Designing a minibinder for L-dopachrome isomerase

The surface of L-dopachrome isomerase covered by this 93-residue minibinder consists mostly of loops, where acidic side chains lie among prolines, threonines and exposed backbone. Every structure and outcome here is computed rather than measured, so read each effect on binding as a prediction.

Target sequence: MPMIEVTTTEIVDREAAIAIKKALGGNISIFPGKPESRVMVVIRGETPIFFGGEEGPAALISVALFGEQPDETYDKYARVAVEAIVKALPTIDKSRIYVKYQTLTHKAWGKDFA

Starting binder: SRSKRNAYRGARLKQSLLERFPEAASDPEMKAKIDAAADFVASGGSGSLEDAISALRDYREYAARRGGKGLSPEEFDNLVALLRKRHEESLSQ

The binder meets the target mainly through helices 1 and 5. Each round mutates the current lead, meaning the best design so far.

Round 1. Does E19Q+A36E+G70S favour or disfavour binding?

Prediction: It favours binding, and the variant becomes the current lead. In helix 1, binder Glu19 only grazes the target, whereas Gln19 hydrogen-bonds to the backbone of target Glu55. Binder Arg12 also gains packing against target Pro57. A neutral amide plausibly suits this acidic loop better than a carboxylate. Binder positions 36 (helix 3) and 70 (a loop) make no lasting contact, though either could contribute indirectly.

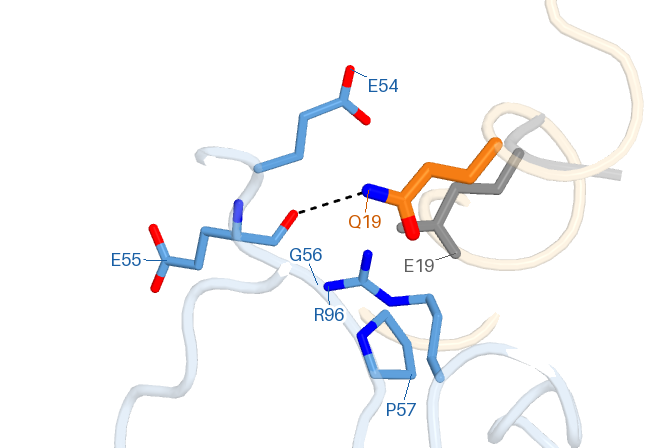
E19Q near target Glu55, Pro57 and Arg96, with the old side chain gray, the new one orange and target residues blue. These views use one predicted model apiece and draw its polar contacts as dashes; a bond that most other predictions lack is treated as absent in the text.

Round 2. Is R12Y+L13D+E75M+L79F at least as good as the current lead?

Prediction: No, it falls far short, with no reliable bound arrangement. In the lead, binder Arg12 forms a salt bridge with target Glu10, while binder Leu13 and Leu79 both pack against target Thr91. Losing the bridge and putting an acid into that packing may outweigh any relief of repulsion between binder Glu75 and target Asp93.

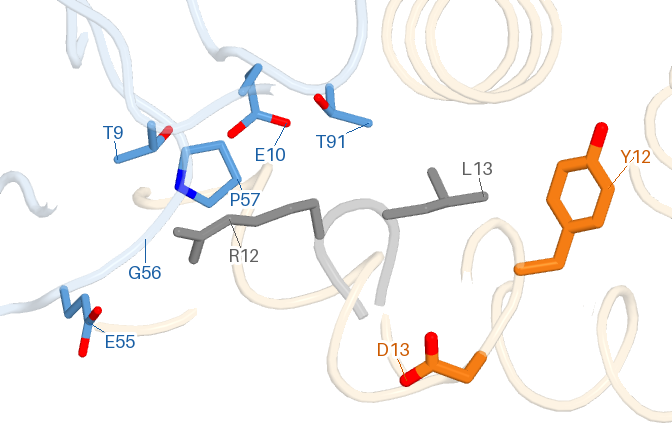
R12Y+L13D overlaid on the lead's pose, near target Glu10, Pro57 and Thr91.

Round 3. What is the likely effect of R12Q+L13I+E75D+N78G?

Prediction: Likely a large loss in binding. The variant cannot be placed with confidence, so its contacts are unknown. Isoleucine branches closer to the backbone than binder Leu13 and may fit target Thr91 poorly. Binder Asn78 only brushes the target, but glycine there could loosen helix 5.

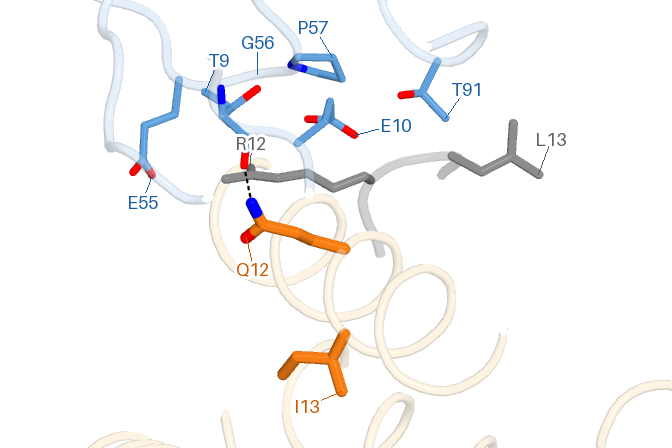
R12Q+L13I near target Glu10, Pro57 and Thr91.

Round 4. Does Q15E+K69E+L82V improve recognition of the target?

Prediction: No, recognition worsens sharply. Binder Glu15 and Val82 preserve the packing against target Pro57 and Pro90, respectively, but reversing the charge of binder loop residue Lys69 removes its salt bridge to target Asp93. Binder Arg86 also loses its bridge to target Asp13, and binder Arg12 its packing against target Thr9. Adding acids opposite an acidic surface is a plausible cause.

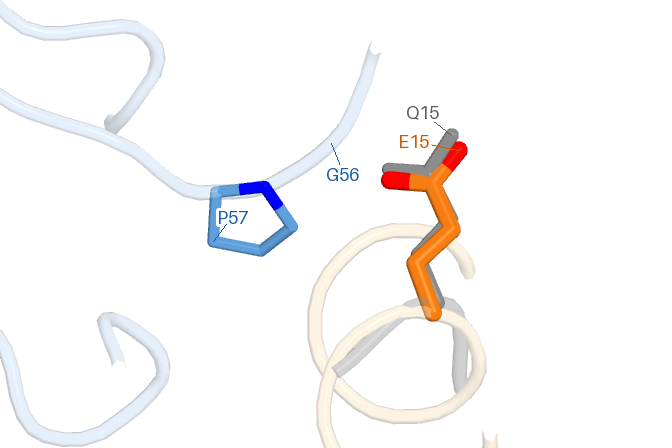
Q15E beside target Gly56 and Pro57.

Round 5. Does R20Y+K69E+L79Y represent an improvement in binding?

Prediction: No, a large regression, and no convincing complex emerges. Binder Arg20 and Lys69 both pair with target Asp93 in the lead, so the variant removes those positive partners and adds a negative charge. Tyrosine may also be too bulky where binder Leu79 meets target Pro90 and Thr91.

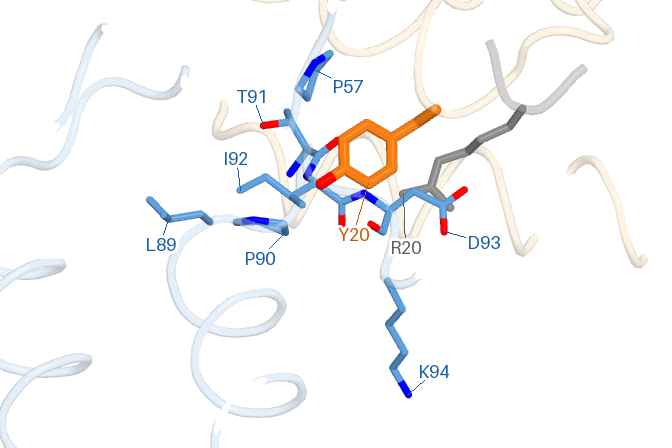
R20Y overlaid on the lead's pose, near target Pro90, Thr91 and Asp93.

Round 6. Where does R5W+R12K+Q19R belong: stronger binder, weaker binder or no change?

Prediction: Much weaker binder, with an uncertain placement. The mutations affect the salt bridges from binder Arg5 and Arg12 to target Glu46 and Glu10, along with the hydrogen bond from binder Gln19. Net charge is unchanged, which suggests that the position and shape of the side chains matter too.

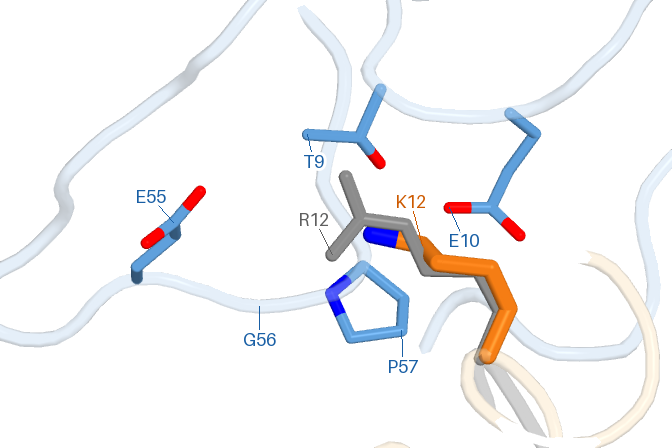
R12K overlaid on the lead's pose, near target Thr9, Glu10 and Pro57.

Round 7. Is binding favoured or disfavoured by A11I+D58E+E75D+E88A?

Prediction: It is favoured, and all four mutations carry forward. Binder positions 11, 58 and 88, in helices 1, 4 and 5, have no stable target contact before or after. Binder Asp75 remains near the like-charged target Asp93, as Glu75 was. Binder Arg20 gains a hydrogen bond to the backbone of target Pro90, perhaps through a small shift in seating, but the mutated residues' own contacts do not explain the gain.

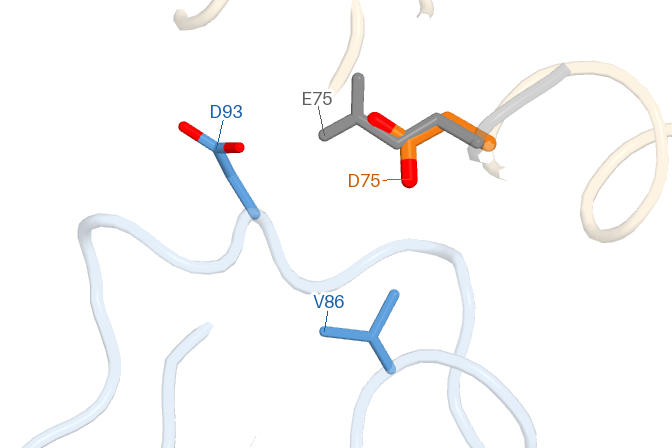
E75D near target Val86 and Asp93.

Round 8. Does R5L+Y8S+R20M+R86H clear the bar set by the current lead?

Prediction: No, it misses by a wide margin and has no dependable binding mode. In the lead, binder Arg5 and Tyr8 rest against target Ile11, and Tyr8 hydrogen-bonds to the backbone of target Thr9. Serine is probably too short to replace that tyrosine. Binder Arg20 and Arg86 also give up the charges that pair with target Asp93 and Asp13.

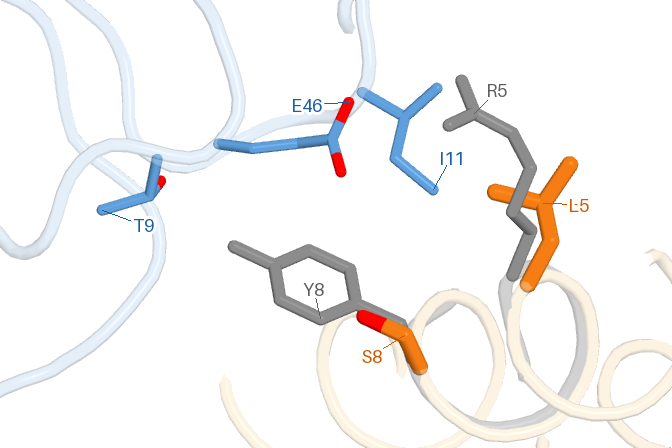
Y8S+R5L overlaid on the lead's pose, near target Thr9, Ile11 and Glu46.

Round 9. What is R9F+R12K likely to do?

Prediction: Likely a steep loss in binding, with the complex left unresolved. In the lead, binder Arg9 lies against target Ile11, and binder Arg12 touches target Thr9, Glu10 and Pro57. Phenylalanine removes a positive charge near an acidic stretch, while lysine lacks arginine's broad, flat tip. Either could be responsible.

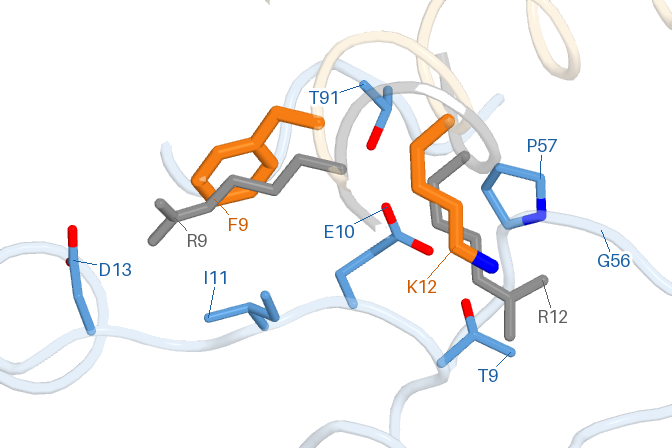
R12K+R9F near target Glu10, Ile11 and Asp13.

Round 10. Does R12T+R20Q+N78I+L82F confer better recognition?

Prediction: No, recognition is far worse, and the new contacts cannot be assigned. Neither threonine nor glutamine can reproduce the binder arginines' salt bridges to target Glu10 and Asp93. Binder Asn78 and Leu82 both pack against target Pro90 in the current lead, and bulkier replacements may crowd its ring.

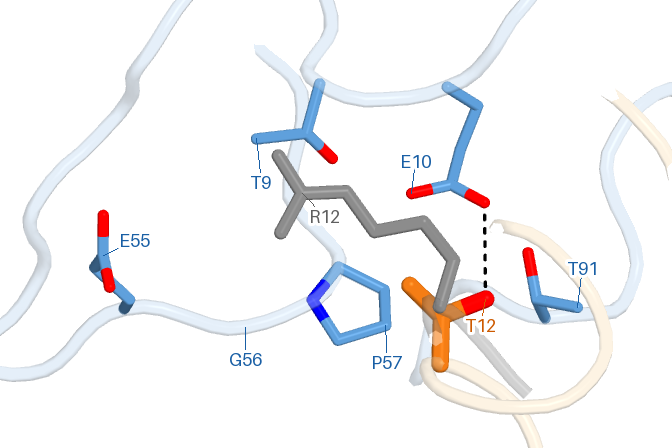
R12T near target Thr9, Glu10 and Pro57.

Round 11. Is Y59L+Y62F+S90R an improvement in binding?

Prediction: No, a regression. These binder positions, 59 and 62 in helix 4 and 90 in helix 5, make no persistent target contact in either design. Yet binder Lys69 loses its bridge to target Asp93 and binder Leu79 leaves target Thr91, while binder Gln19 gains packing against target Arg96. Altered packing within the binder may be reaching the interface.

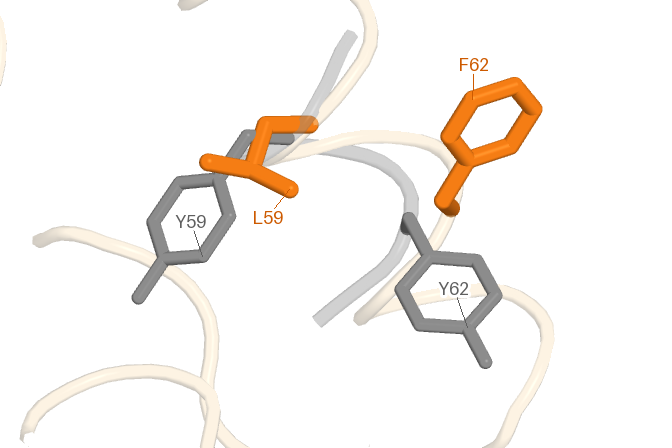
Y59L+Y62F, with no target residue close enough to draw.

Round 12. Does S16D+K69E+L79Q+E89D at least match the current lead?

Prediction: No, it falls far below, without a trustworthy docked structure. In the lead, binder Ser16 fits against target Thr91 and hydrogen-bonds to its backbone. Aspartate is larger, charged and normally unable to donate a side-chain hydrogen bond. The variant also replaces binder Lys69, here a partner of target Asp93 and Ser95, and makes binder position 79 polar beside target Pro90.

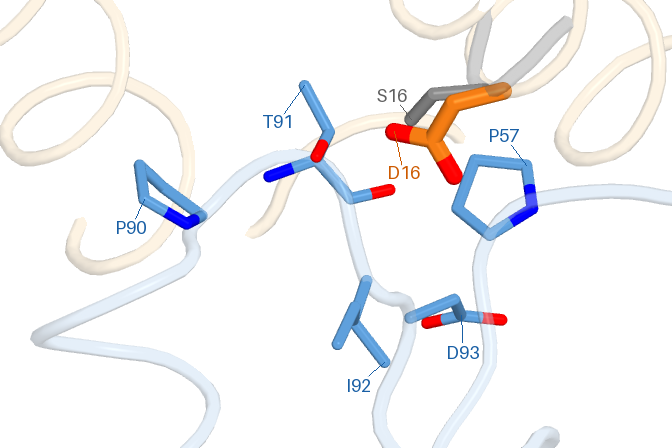
S16D overlaid on the lead's pose, near target Pro90, Thr91 and Asp93.

Round 13. Does R12Q+Q19H give a stronger binder, a weaker binder or no change?

Prediction: Stronger binder, and the new current lead. Binder Gln12 replaces the salt bridge to target Glu10 with a hydrogen bond, still packing against target Glu10 and Pro57 but no longer Thr9. Binder His19 trades the backbone bond to target Glu55 for packing against target Arg96, and binder Gln15 shifts from target Pro57 to Gly56. Neither mutation can be credited alone. Since R12Q and E75D are now both in the lead, suspicion for round 3 falls more on L13I and N78G, although the surrounding sequence differs.

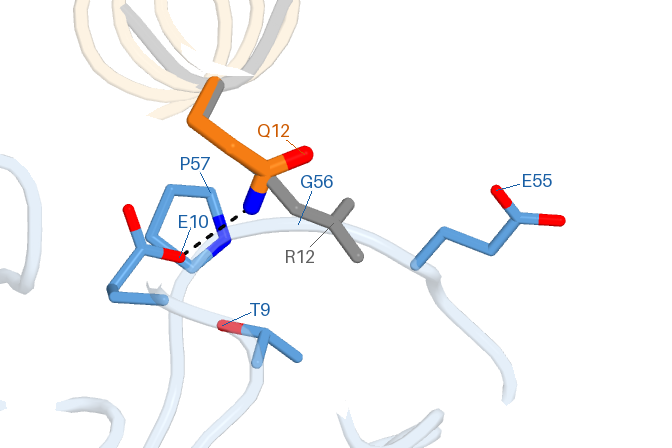
R12Q near target Thr9, Glu10 and Pro57.

Round 14. Does Q12W+D75G favour or disfavour binding?

Prediction: It strongly disfavours binding, leaving no well-defined complex. Tryptophan may be too large for the space binder Gln12 occupies by target Glu10 and Pro57. Glycine at binder position 75 removes a like charge near target Asp93, but could destabilise helix 5.

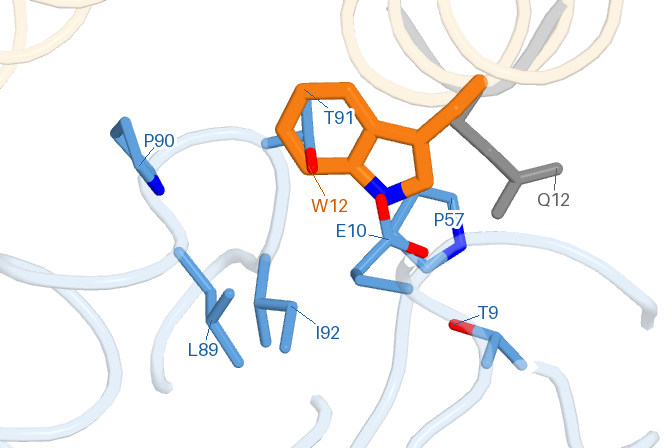
Q12W overlaid on the lead's pose, near target Glu10, Pro57 and Thr91.

Round 15. Is R5D+Q12H+R20K at least the equal of the current lead?

Prediction: No, it falls short. Binder His12 keeps the hydrogen bond to target Glu10, and binder His19 gains contacts with target Asp93 and Ser95. However, binder Asp5 puts a like charge where Arg5 paired with target Glu46. Binder Lys20 retains the bridge to target Asp93 but loses arginine's packing there and its bond to the backbone of target Pro90. These losses probably outweigh the gains.

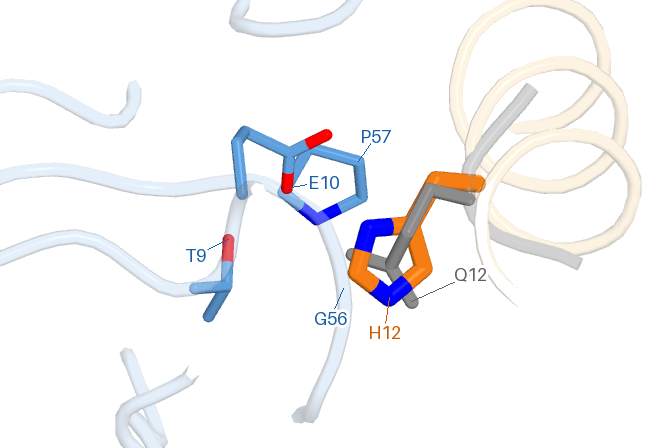
Q12H near target Thr9, Glu10 and Pro57.

Round 16. What effect is expected from R20H+N78E?

Prediction: Likely a large loss in binding, with no clear placement on the target. Histidine is shorter than binder Arg20 and mostly neutral, making it a poor substitute opposite target Asp93. Glutamate adds a charge where binder Asn78 meets the nonpolar ring of target Pro90, which may compound the problem.

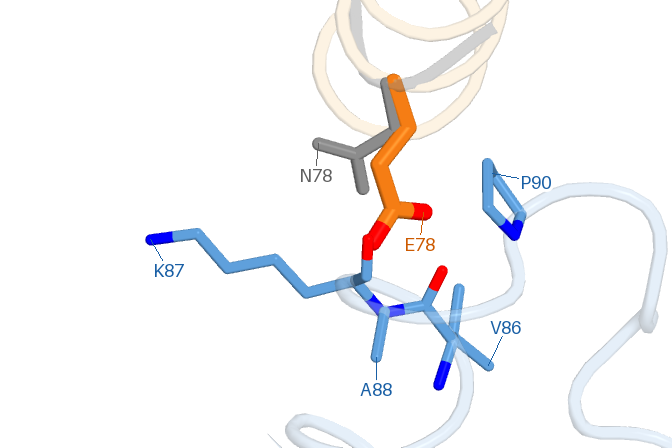
N78E overlaid on the lead's pose, near target Val86, Lys87 and Pro90.

Round 17. Does Y8M+L13I+N78F+L82I improve recognition?

Prediction: No, recognition worsens greatly, and the bound geometry is uncertain. Methionine lacks the hydroxyl of binder Tyr8, which bonds to the backbone of target Thr9. The other mutations reshape the binder's packing around target Pro90 and Thr91. All the replacements are hydrophobic, suggesting that nonpolar character alone is not enough.

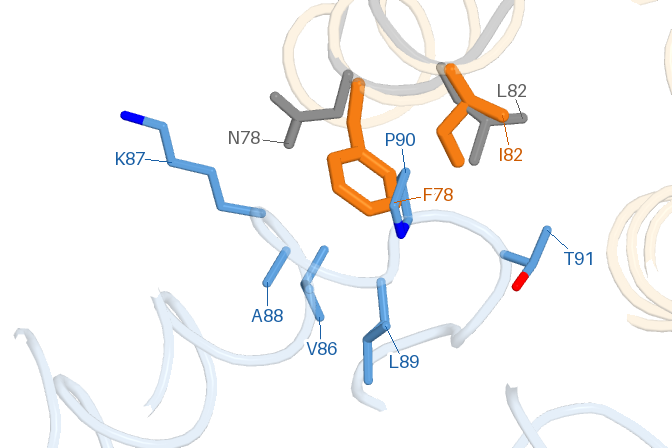
N78F+L82I overlaid on the lead's pose, near target Lys87, Pro90 and Thr91.

Round 18. Which bin fits Q15R+H19Y+K85N: stronger binder, weaker binder or no change?

Prediction: No real change, so the current lead stays. Binder Arg15 keeps the packing against target Gly56 and adds a salt bridge to target Glu55. Binder Tyr19 still touches target Arg96, while also packing against target Asp93 and hydrogen-bonding to target Ser95. Binder Asn85, however, loses lysine's bridges to target Asp13 and Glu15. The gains and losses may cancel.

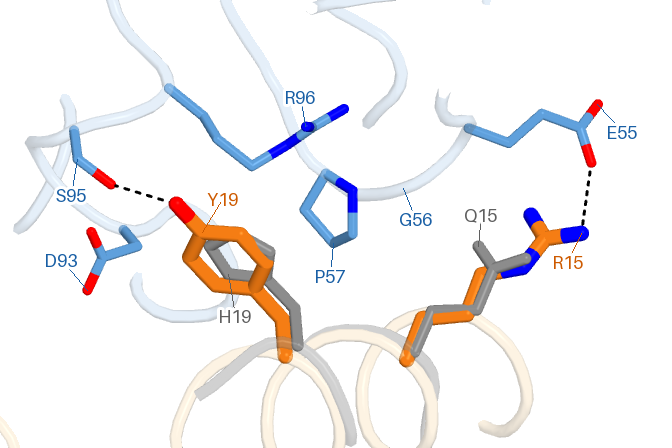
H19Y+Q15R near target Glu55, Asp93, Ser95 and Arg96.

The best design overall comes from round 13 and is predicted to bind far better than the start, from which it differs by A11I+R12Q+E19H+A36E+D58E+G70S+E75D+E88A.

Final binder: SRSKRNAYRGIQLKQSLLHRFPEAASDPEMKAKIDEAADFVASGGSGSLEDAISALREYREYAARRGGKSLSPEDFDNLVALLRKRHAESLSQ

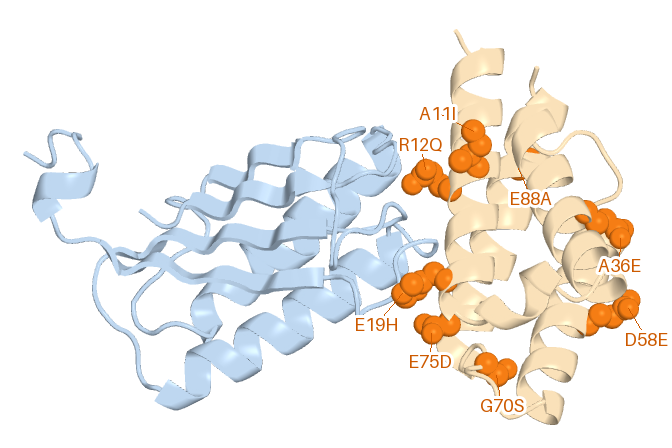
The final complex, with the target pale blue, the binder pale orange and side chains that differ from the start as orange spheres.

What does this target want from a binder? Because every round combines mutations, preferences at single positions are inferences. The predictions favour well-placed positive charges: binder Arg20 and Lys69 at target Asp93, binder Arg5 at target Glu46, and binder Lys85 and Arg86 at target Asp13, although Lys85 can be spared alongside other changes.

They also favour a close fit around target Pro90 and Thr91, supplied by binder Leu13, Leu79 and Leu82 together with the small, polar Ser16 and Asn78. Binder Tyr8 and Arg9 cover target Ile11, with the tyrosine also bonding to target backbone. Binder position 12 suits glutamine or arginine reaching target Glu10, and position 19 suits a largely neutral polar residue such as histidine or glutamine.

The predictions disfavour variants with acids at binder positions 5, 13, 16 or 69, large aromatics at 12 or 79, glycine in helix 5, or any tested replacement of Arg20 or the interface leucines. Mutations away from the interface also deserve care, since they accompany both predicted gains and predicted losses.